# Mutating a nanobody against a Bacteroidota lipoyl-binding domain protein

The target is a lipoyl-binding domain-containing protein from Bacteroidota.

Target sequence: MKYDILVTEQGEYKTTFSRKYLIRKNYAPLNIKNVISAIPGTIIKLNIALKDEVAEGDVLLELDAMKMHNKILAPMSGIIKSIHVTEGVRVPKNFLMVEFE

Starting nanobody, numbered sequentially like the target: QVQLVESGGGVVQPGRSLRLSCAASGSISSIDVMGWYRQAPGKQRELVASIAISDDKANYADSVKGRFTISRDNSKNTMYLQMNSLKPEDTAVYYCYALNISRGYSGYPYNKAYWGQGTQVTVSS

A model of the two together, with the target as the first chain:
């Protein structure tokens, strides 16, 4: 019998609720190698360059959107393959900004 | 340094097509992404499309997806934007750009962006 383990503040649970999550991962996984703008905004800082090795959670860039400085974090550990934006540029919503190898 | 020269703009009727070209010269081996911006009167400049030099992976703004196609001819150091099914809202000056994002000697990100002079595209009856 296969189970996934859910770890919570109360303890560990055996569960099958992750079947929906696993099926999504297996059939049409989200492409976390593509860092896409969720909102339009202006690139105010790039913290990365080509071929950088970054850790999940590292700040990749900062986006000025709706009068707020949004830090865009690495969704995975990996190596920067391409950067499609530069400082001072307005990026539209849903535009690829950074790609991982 | 890199020079970029755009061509192919013009005046066309809605529903027609244009093909823009961007010829690159100079220190082009350092470029890793090329693409297109456009600026319509009274509007901010917006990214339209980009292409990675290493594998020709293309990326598009939602407003042009399915209608525009970016491509390259590496033998001529030329990038193209095929613009199909043109609409009045596509009227703008189109600029090509090229990016080299690397680290400087101090370890900080070093941004080099190159811009063309722009080519006018006008879509009207």
């Amino acid at each position: 019998m296969k189970y996934d383990i859910l770890v919570t503040e109360q303890g560990e649970y055996k569960t099958t609720f992750s079947r929906k999550y696993l099926i999504r991962k297996n059939y049409a996984p989200l492409n976390i190698k593509n860092v896409i703008s969720a909102i339009p905004g202006t690139i105010i800082k790039l913290n990365i360059a080509l071929k950088d090795e970054v850790a999940e959670g590292d700040v990749l860039l900062e986006l000025d959107a709706m009068k707020m400085h949004n830090k865009i974090l690495a969704p995975m550990s990996g190596i920067i393959k391409s950067i499609h934006v530069t400082e001072g540029v307005r990026v539209p919503k849903n535009f690829l900004m950074v790609e991982f190898e | 340094q890199v020079q970029l020269v755009e061509s192919g703009g013009g005046v066309v009727q809605p529903g027609r097509s244009l093909r823009l070209s961007c010829a690159a010269s100079g220190s082009i081996s350092s470029i890793d992404v090329m693409g297109w911006y456009r600026q319509a009167p009274g509007k901010q400049r917006e990214l339209v499309a980009s292409i990675a030099i290493s594998d020709d992976k293309a990326n598009y703004a939602d407003s042009v997806k399915g209608r525009f196609t970016i491509s390259r001819d590496n033998s001529k150091n030329t990038m193209y934007l095929q613009m199909n099914s043109l609409k009045p809202e596509d009227t703008a000056v189109y600029y090509c750009y090229a990016l080299n994002i690397s680290r400087g000697y101090s370890g900080y990100p070093y941004n080099k962006a190159y811009w063309g002079q722009g080519t006018q595209v006008t879509v009207s009856s």

All structures and binding effects here are computed, not measured, and may be mistaken.

## N59->G and Y97->R

In CDR2, N59 packs against the target's F95 and L96 and hydrogen-bonds to the L96 backbone. In CDR3, Y97 hydrogen-bonds to the target's H84 backbone. What happens when both change?

Predicted binding is much weaker, and the starting nanobody remains the working design. No reliable pose emerges. Glycine's missing side chain or arginine's added charge could be responsible.

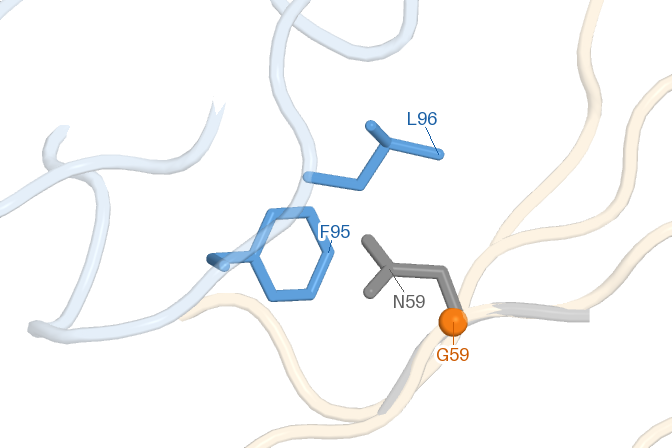
N59->G overlaid on the earlier pose, with the old side chain gray, the new residue orange and target F95 and L96 blue. The close-ups each come from a single predicted structure, whose polar contacts are dashed; the text follows the consensus of the predictions, so the two can differ.

## V33->I

V33 in CDR1 rests against the target's H84. How does a slightly larger side chain fare?

This mutant has far weaker predicted binding and is dropped. I33 reaches target I83 as well, but the nanobody loses contacts, including L99's with target H84 and I101's backbone bond with target L50. The extra bulk probably displaces its neighbors.

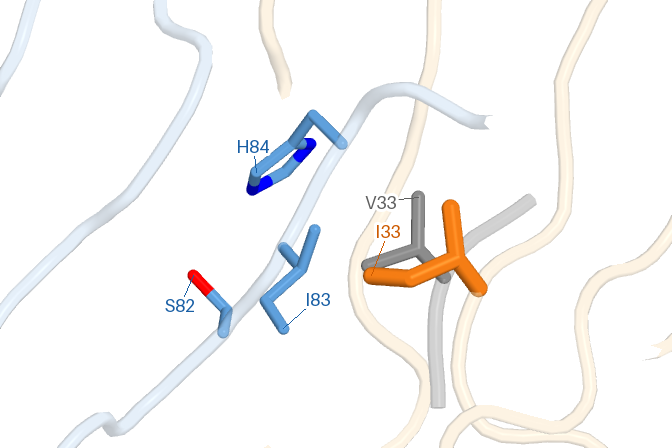
V33->I beside target S82, I83 and H84.

## R103->L and A113->V

In CDR3, R103 lies against the target's A49 and forms a salt bridge with its D52, while A113 grazes its T86. What do more hydrophobic residues do here?

They make predicted binding much weaker and are discarded. The mutant has no dependable pose. Leucine cannot form the salt bridge, a plausible cause, though valine may contribute.

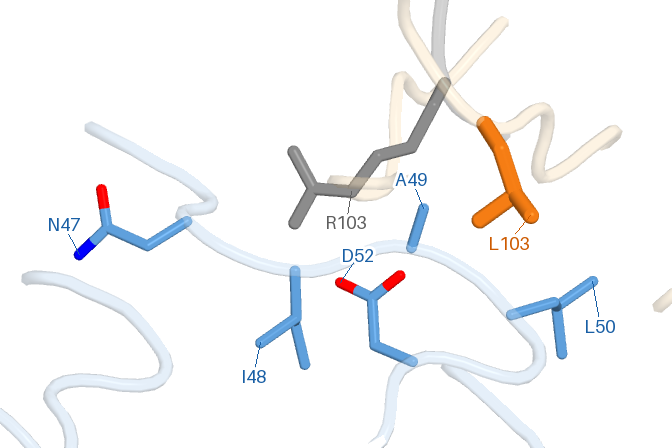
R103->L overlaid on the earlier pose, near target A49, L50 and D52.

## I51->V and I101->N

I51 in CDR2 only brushes the target's H84. I101 in CDR3 packs against target L46 and I83 and shares a backbone hydrogen bond with target L50. What follows from changing both?

Predicted binding is stronger, and this mutant becomes the working design. V51 remains peripheral. N101 keeps the L50 bond and I83 packing and adds a hydrogen bond to the I83 backbone, while the nanobody's N111 engages target L46 and I48. An amide may suit this spot because it can pair with exposed backbone, although the mutations come together here.

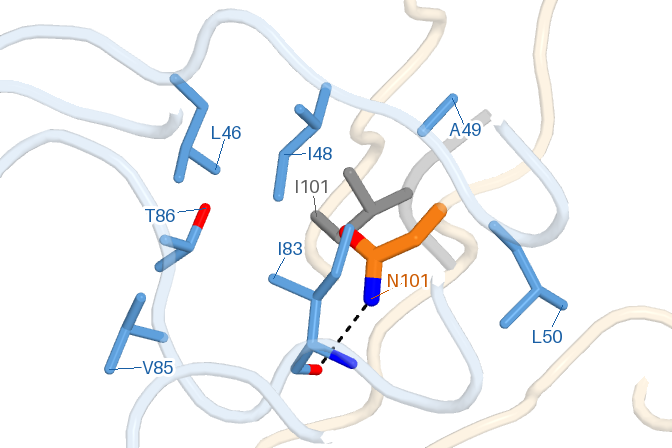
I101->N among target L46, L50 and I83.

## D55->E and L99->M

D55 in CDR2 forms a salt bridge with the target's K81, close to its like-charged E99. L99 in CDR3 sits against target H84, V85 and T86. How do these conservative swaps compare?

The pair gives weaker predicted binding and is not kept. Both new residues retain those partners, but the nanobody's W115 loses target T86 and V89. Longer side chains may shift the fit slightly.

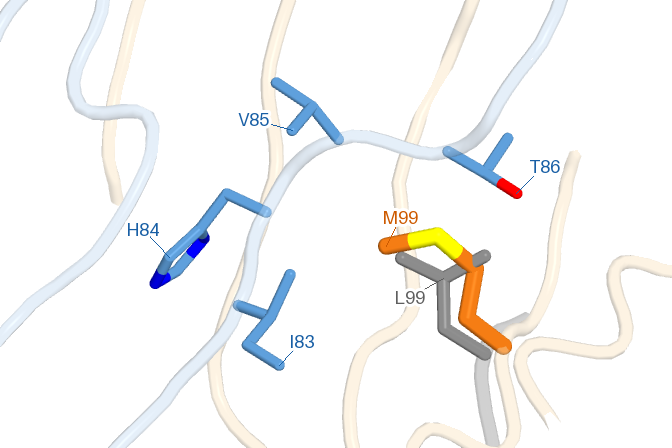
L99->M beside target H84, V85 and T86.

## Y110->S

Y110 in CDR3 makes no lasting contact with the target. Does replacing its ring matter?

Predicted binding hardly changes, so the working design keeps tyrosine. Serine also stays clear of the target. The nanobody's K57 regains contacts with target N34 and E99 that the working design had lost, without evident benefit.

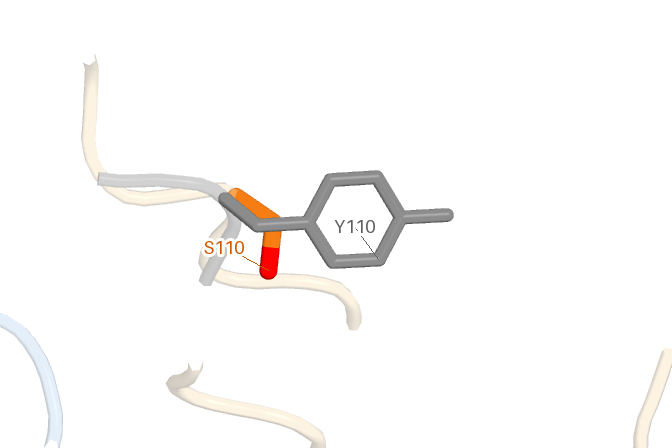
Y110->S, with no target residue close enough to draw.

## S54->G

S54 in CDR2 lightly touches the target's K81. What is the effect of removing its side chain?

The mutant is about level in predicted binding, and serine stays. G54 has no steady contact, suggesting that the touch contributes little.

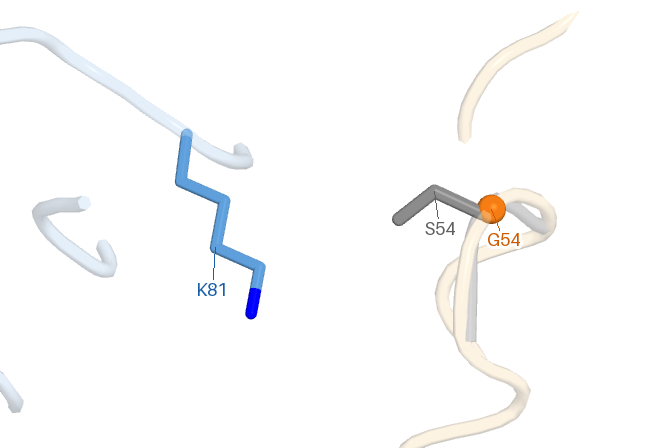
S54->G near target K81.

## V33->E and Y97->W

V33 packs against the target's H84, and Y97 hydrogen-bonds to that residue's backbone. What if one gains a charge and the other a larger ring?

Far weaker predicted binding rules this mutant out. No trustworthy pose is found. Crowding around target H84 would fit the V33->I result, but neither mutation is isolated.

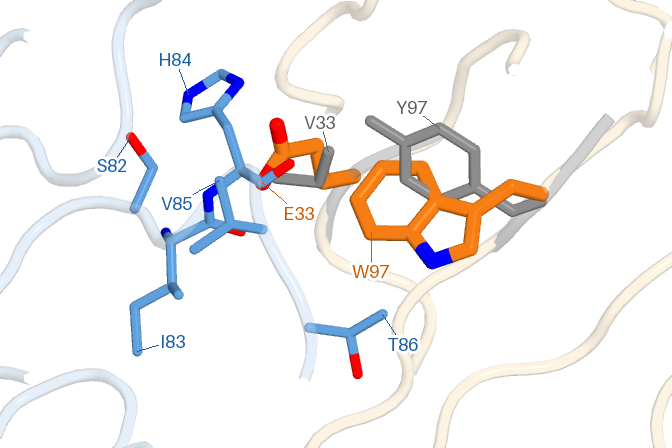
V33->E and Y97->W overlaid on the earlier pose, near target I83, H84 and T86.

## N101->R and P109->N

N101 hydrogen-bonds to the target's L50 and I83, and P109, also in CDR3, leans on its I48. How do arginine and asparagine do?

Predicted binding comes out weaker, leaving the working design unchanged. R101 hydrogen-bonds to target V85 and T86, and N109 to the backbone of target L46 and I48. However, the I83 bond disappears, as do the nanobody's N111 contacts. The new bonds apparently fail to repay those losses.

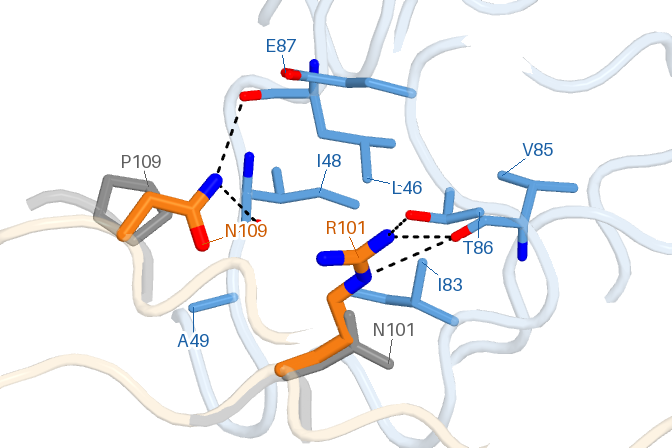
N101->R and P109->N among target L46, I48, I83, V85 and T86.

## S50->V

S50 in CDR2 both touches and hydrogen-bonds to the target's H84. What does valine do in its place?

With valine, predicted binding is much weaker, so serine is retained. V50 packs against target H84 and F95 but has no hydroxyl for the bond. The nanobody's Y97 and L99 also lose H84, suggesting that a small polar residue helps organize this patch.

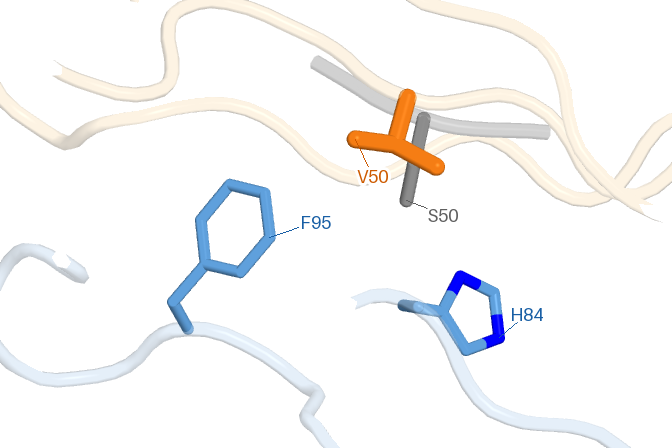
S50->V beside target H84 and F95.

## N111->Q

N111 in CDR3 packs against the target's L46 and hydrogen-bonds to its I48 backbone. What difference does a longer amide make?

It makes predicted binding stronger, and Q111 joins the working design. Glutamine keeps L46, gives up the I48 bond, and hydrogen-bonds to target T86 and the V85 backbone. The extra reach seems to find better partners, even though the nanobody's L99 and A113 lose contact with T86.

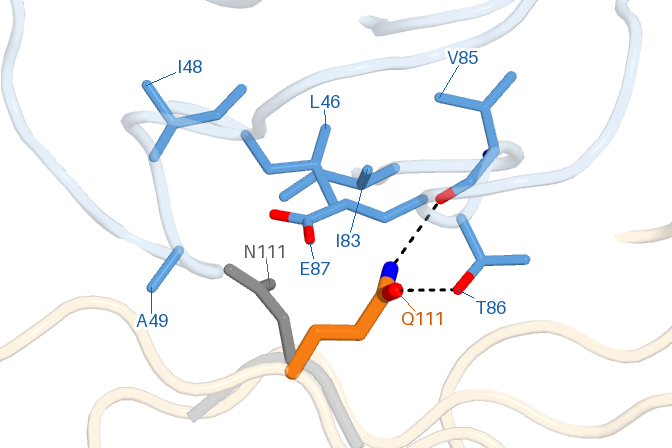
N111->Q among target L46, I48, V85 and T86.

## V51->I

V51 just grazes the target's H84. What happens when the original isoleucine returns?

Predicted binding is essentially unchanged, and valine stays. I51 makes the same faint contact, which points to I101->N as the likelier source of the earlier paired gain.

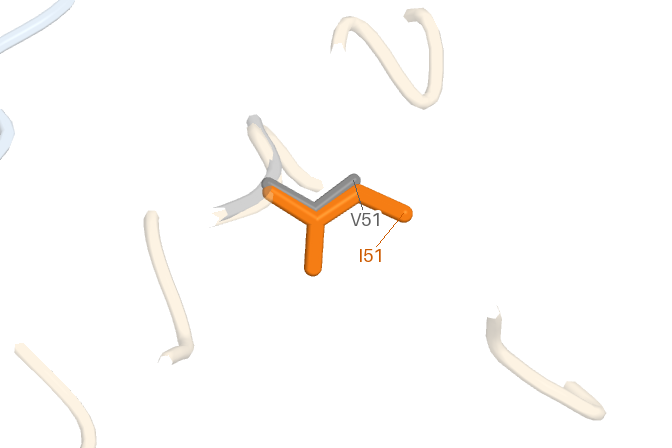
V51->I, with no target residue near enough to show.

## Y97->L and Y105->R

Y97 hydrogen-bonds to the target's H84 backbone, while Y105, also in CDR3, has no steady target contact. How does replacing both tyrosines turn out?

Predicted binding is stronger, and both mutations enter the working design. L97 trades the hydrogen bond for packing against target T86, and the nanobody's framework Y37 now meets target V89. R105 stays off the target. A smaller residue at 97 may let the surfaces settle closer, but its effect is not separated from arginine's.

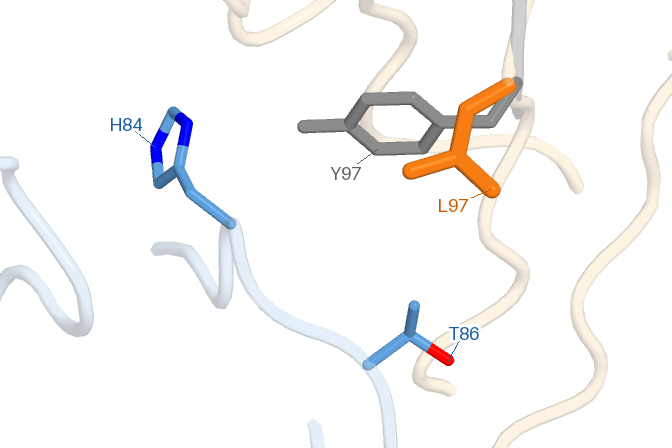
Y97->L near target H84 and T86.

## N59->W

N59 packs against the target's F95 and L96 and hydrogen-bonds to the L96 backbone. How does a large aromatic residue compare?

Tryptophan yields weaker predicted binding and is set aside. It keeps the packing and reaches target N34, but the hydrogen bond goes, and the nanobody's L47 loses target V91. That bond may matter more than added surface, and the earlier glycine could not supply it either.

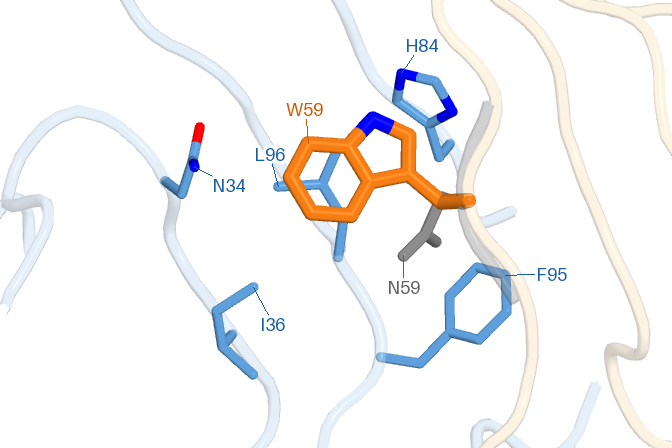
N59->W beside target N34, F95 and L96.

## D32->N and N101->P

D32 in CDR1 rests on the target's L50, and N101 hydrogen-bonds to the backbone of its L50 and I83. What results from changing them together?

Predicted binding is weaker, so neither mutation is carried forward. P101 packs against target L46, L50 and I83, while N32 takes over bonding to the I83 backbone. The nanobody's Q111 loses its bond to target V85, and Y37 loses target V89. The relocated bond may be a poor substitute.

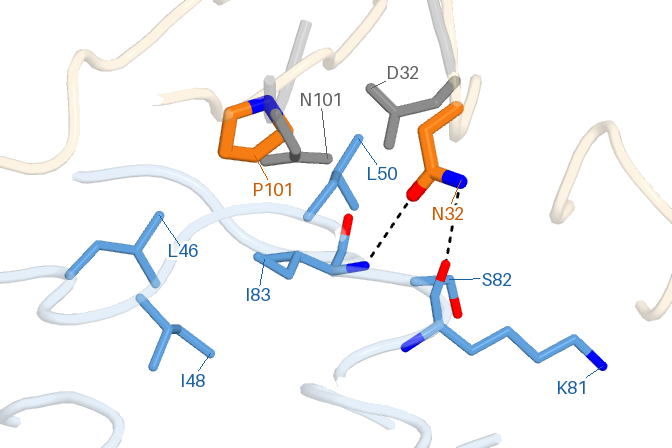
N101->P and D32->N near target L46, L50, S82 and I83.

## N101->L and A113->T

N101 hydrogen-bonds to the target's I83 backbone, and A113 sits near its T86 without packing against it. What do leucine and threonine bring?

The mutant shows much weaker predicted binding and is not adopted. T113 hydrogen-bonds to T86, and L101 packs against target L50 and I83 but cannot make the I83 bond. The nanobody's V33, R45 and E46 lose contacts with target H84, R90 and P92, respectively. The whole nanobody may shift, and either mutation could be the cause.

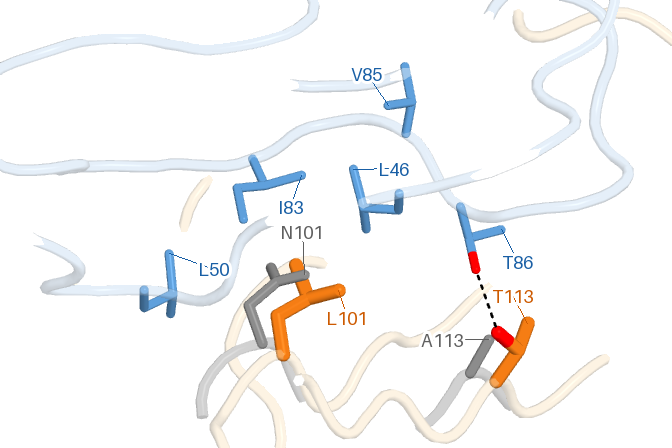
N101->L and A113->T among target L50, I83 and T86.

## The final design

The best design carries I51->V, Y97->L, I101->N, Y105->R and N111->Q. Its modelled interface is confident, and its predicted binding is much stronger than the starting nanobody's.

Final sequence: QVQLVESGGGVVQPGRSLRLSCAASGSISSIDVMGWYRQAPGKQRELVASVAISDDKANYADSVKGRFTISRDNSKNTMYLQMNSLKPEDTAVYYCLALNNSRGRSGYPYQKAYWGQGTQVTVSS

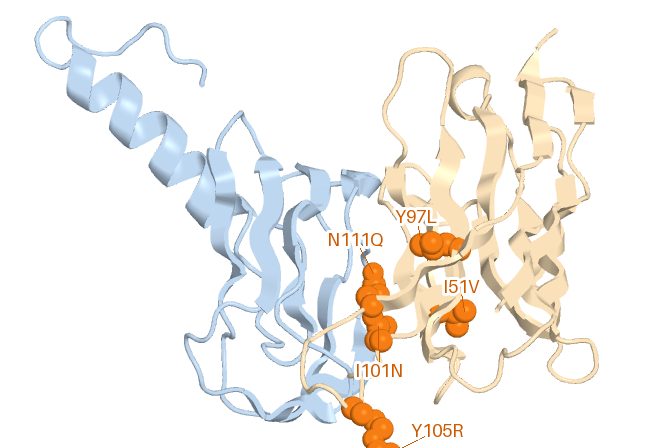
The final complex, with the target pale blue, the nanobody pale orange and side chains that differ from the start as orange spheres.

## What this target wants from a binder

The predictions favor a close fit along the target's I83 to T86. Around target H84, that means compact V33, hydrogen-bonding S50 and hydrophobic L99 on the nanobody, with L97 against target T86. They also favor amides that reach the target's backbone: N101 to I83, Q111 to V85 and N59 to L96. Evidence for positions 97, 99 and 101 comes from paired mutations.

The nanobody's R103 and D55 provide opposite charges for target D52 and K81, though neither is tested alone. Its framework residues Y37 and Q44 to L47, never mutated here, cover target G88 to P92. Nanobody positions 51, 54 and 110 tolerate the swaps tried.

The predictions argue against extra bulk at nanobody position 33 and against trading the hydrogen bonds at 50, 59 or 101 for hydrophobic packing. New contacts tend to disappoint when they disturb the ones already in place.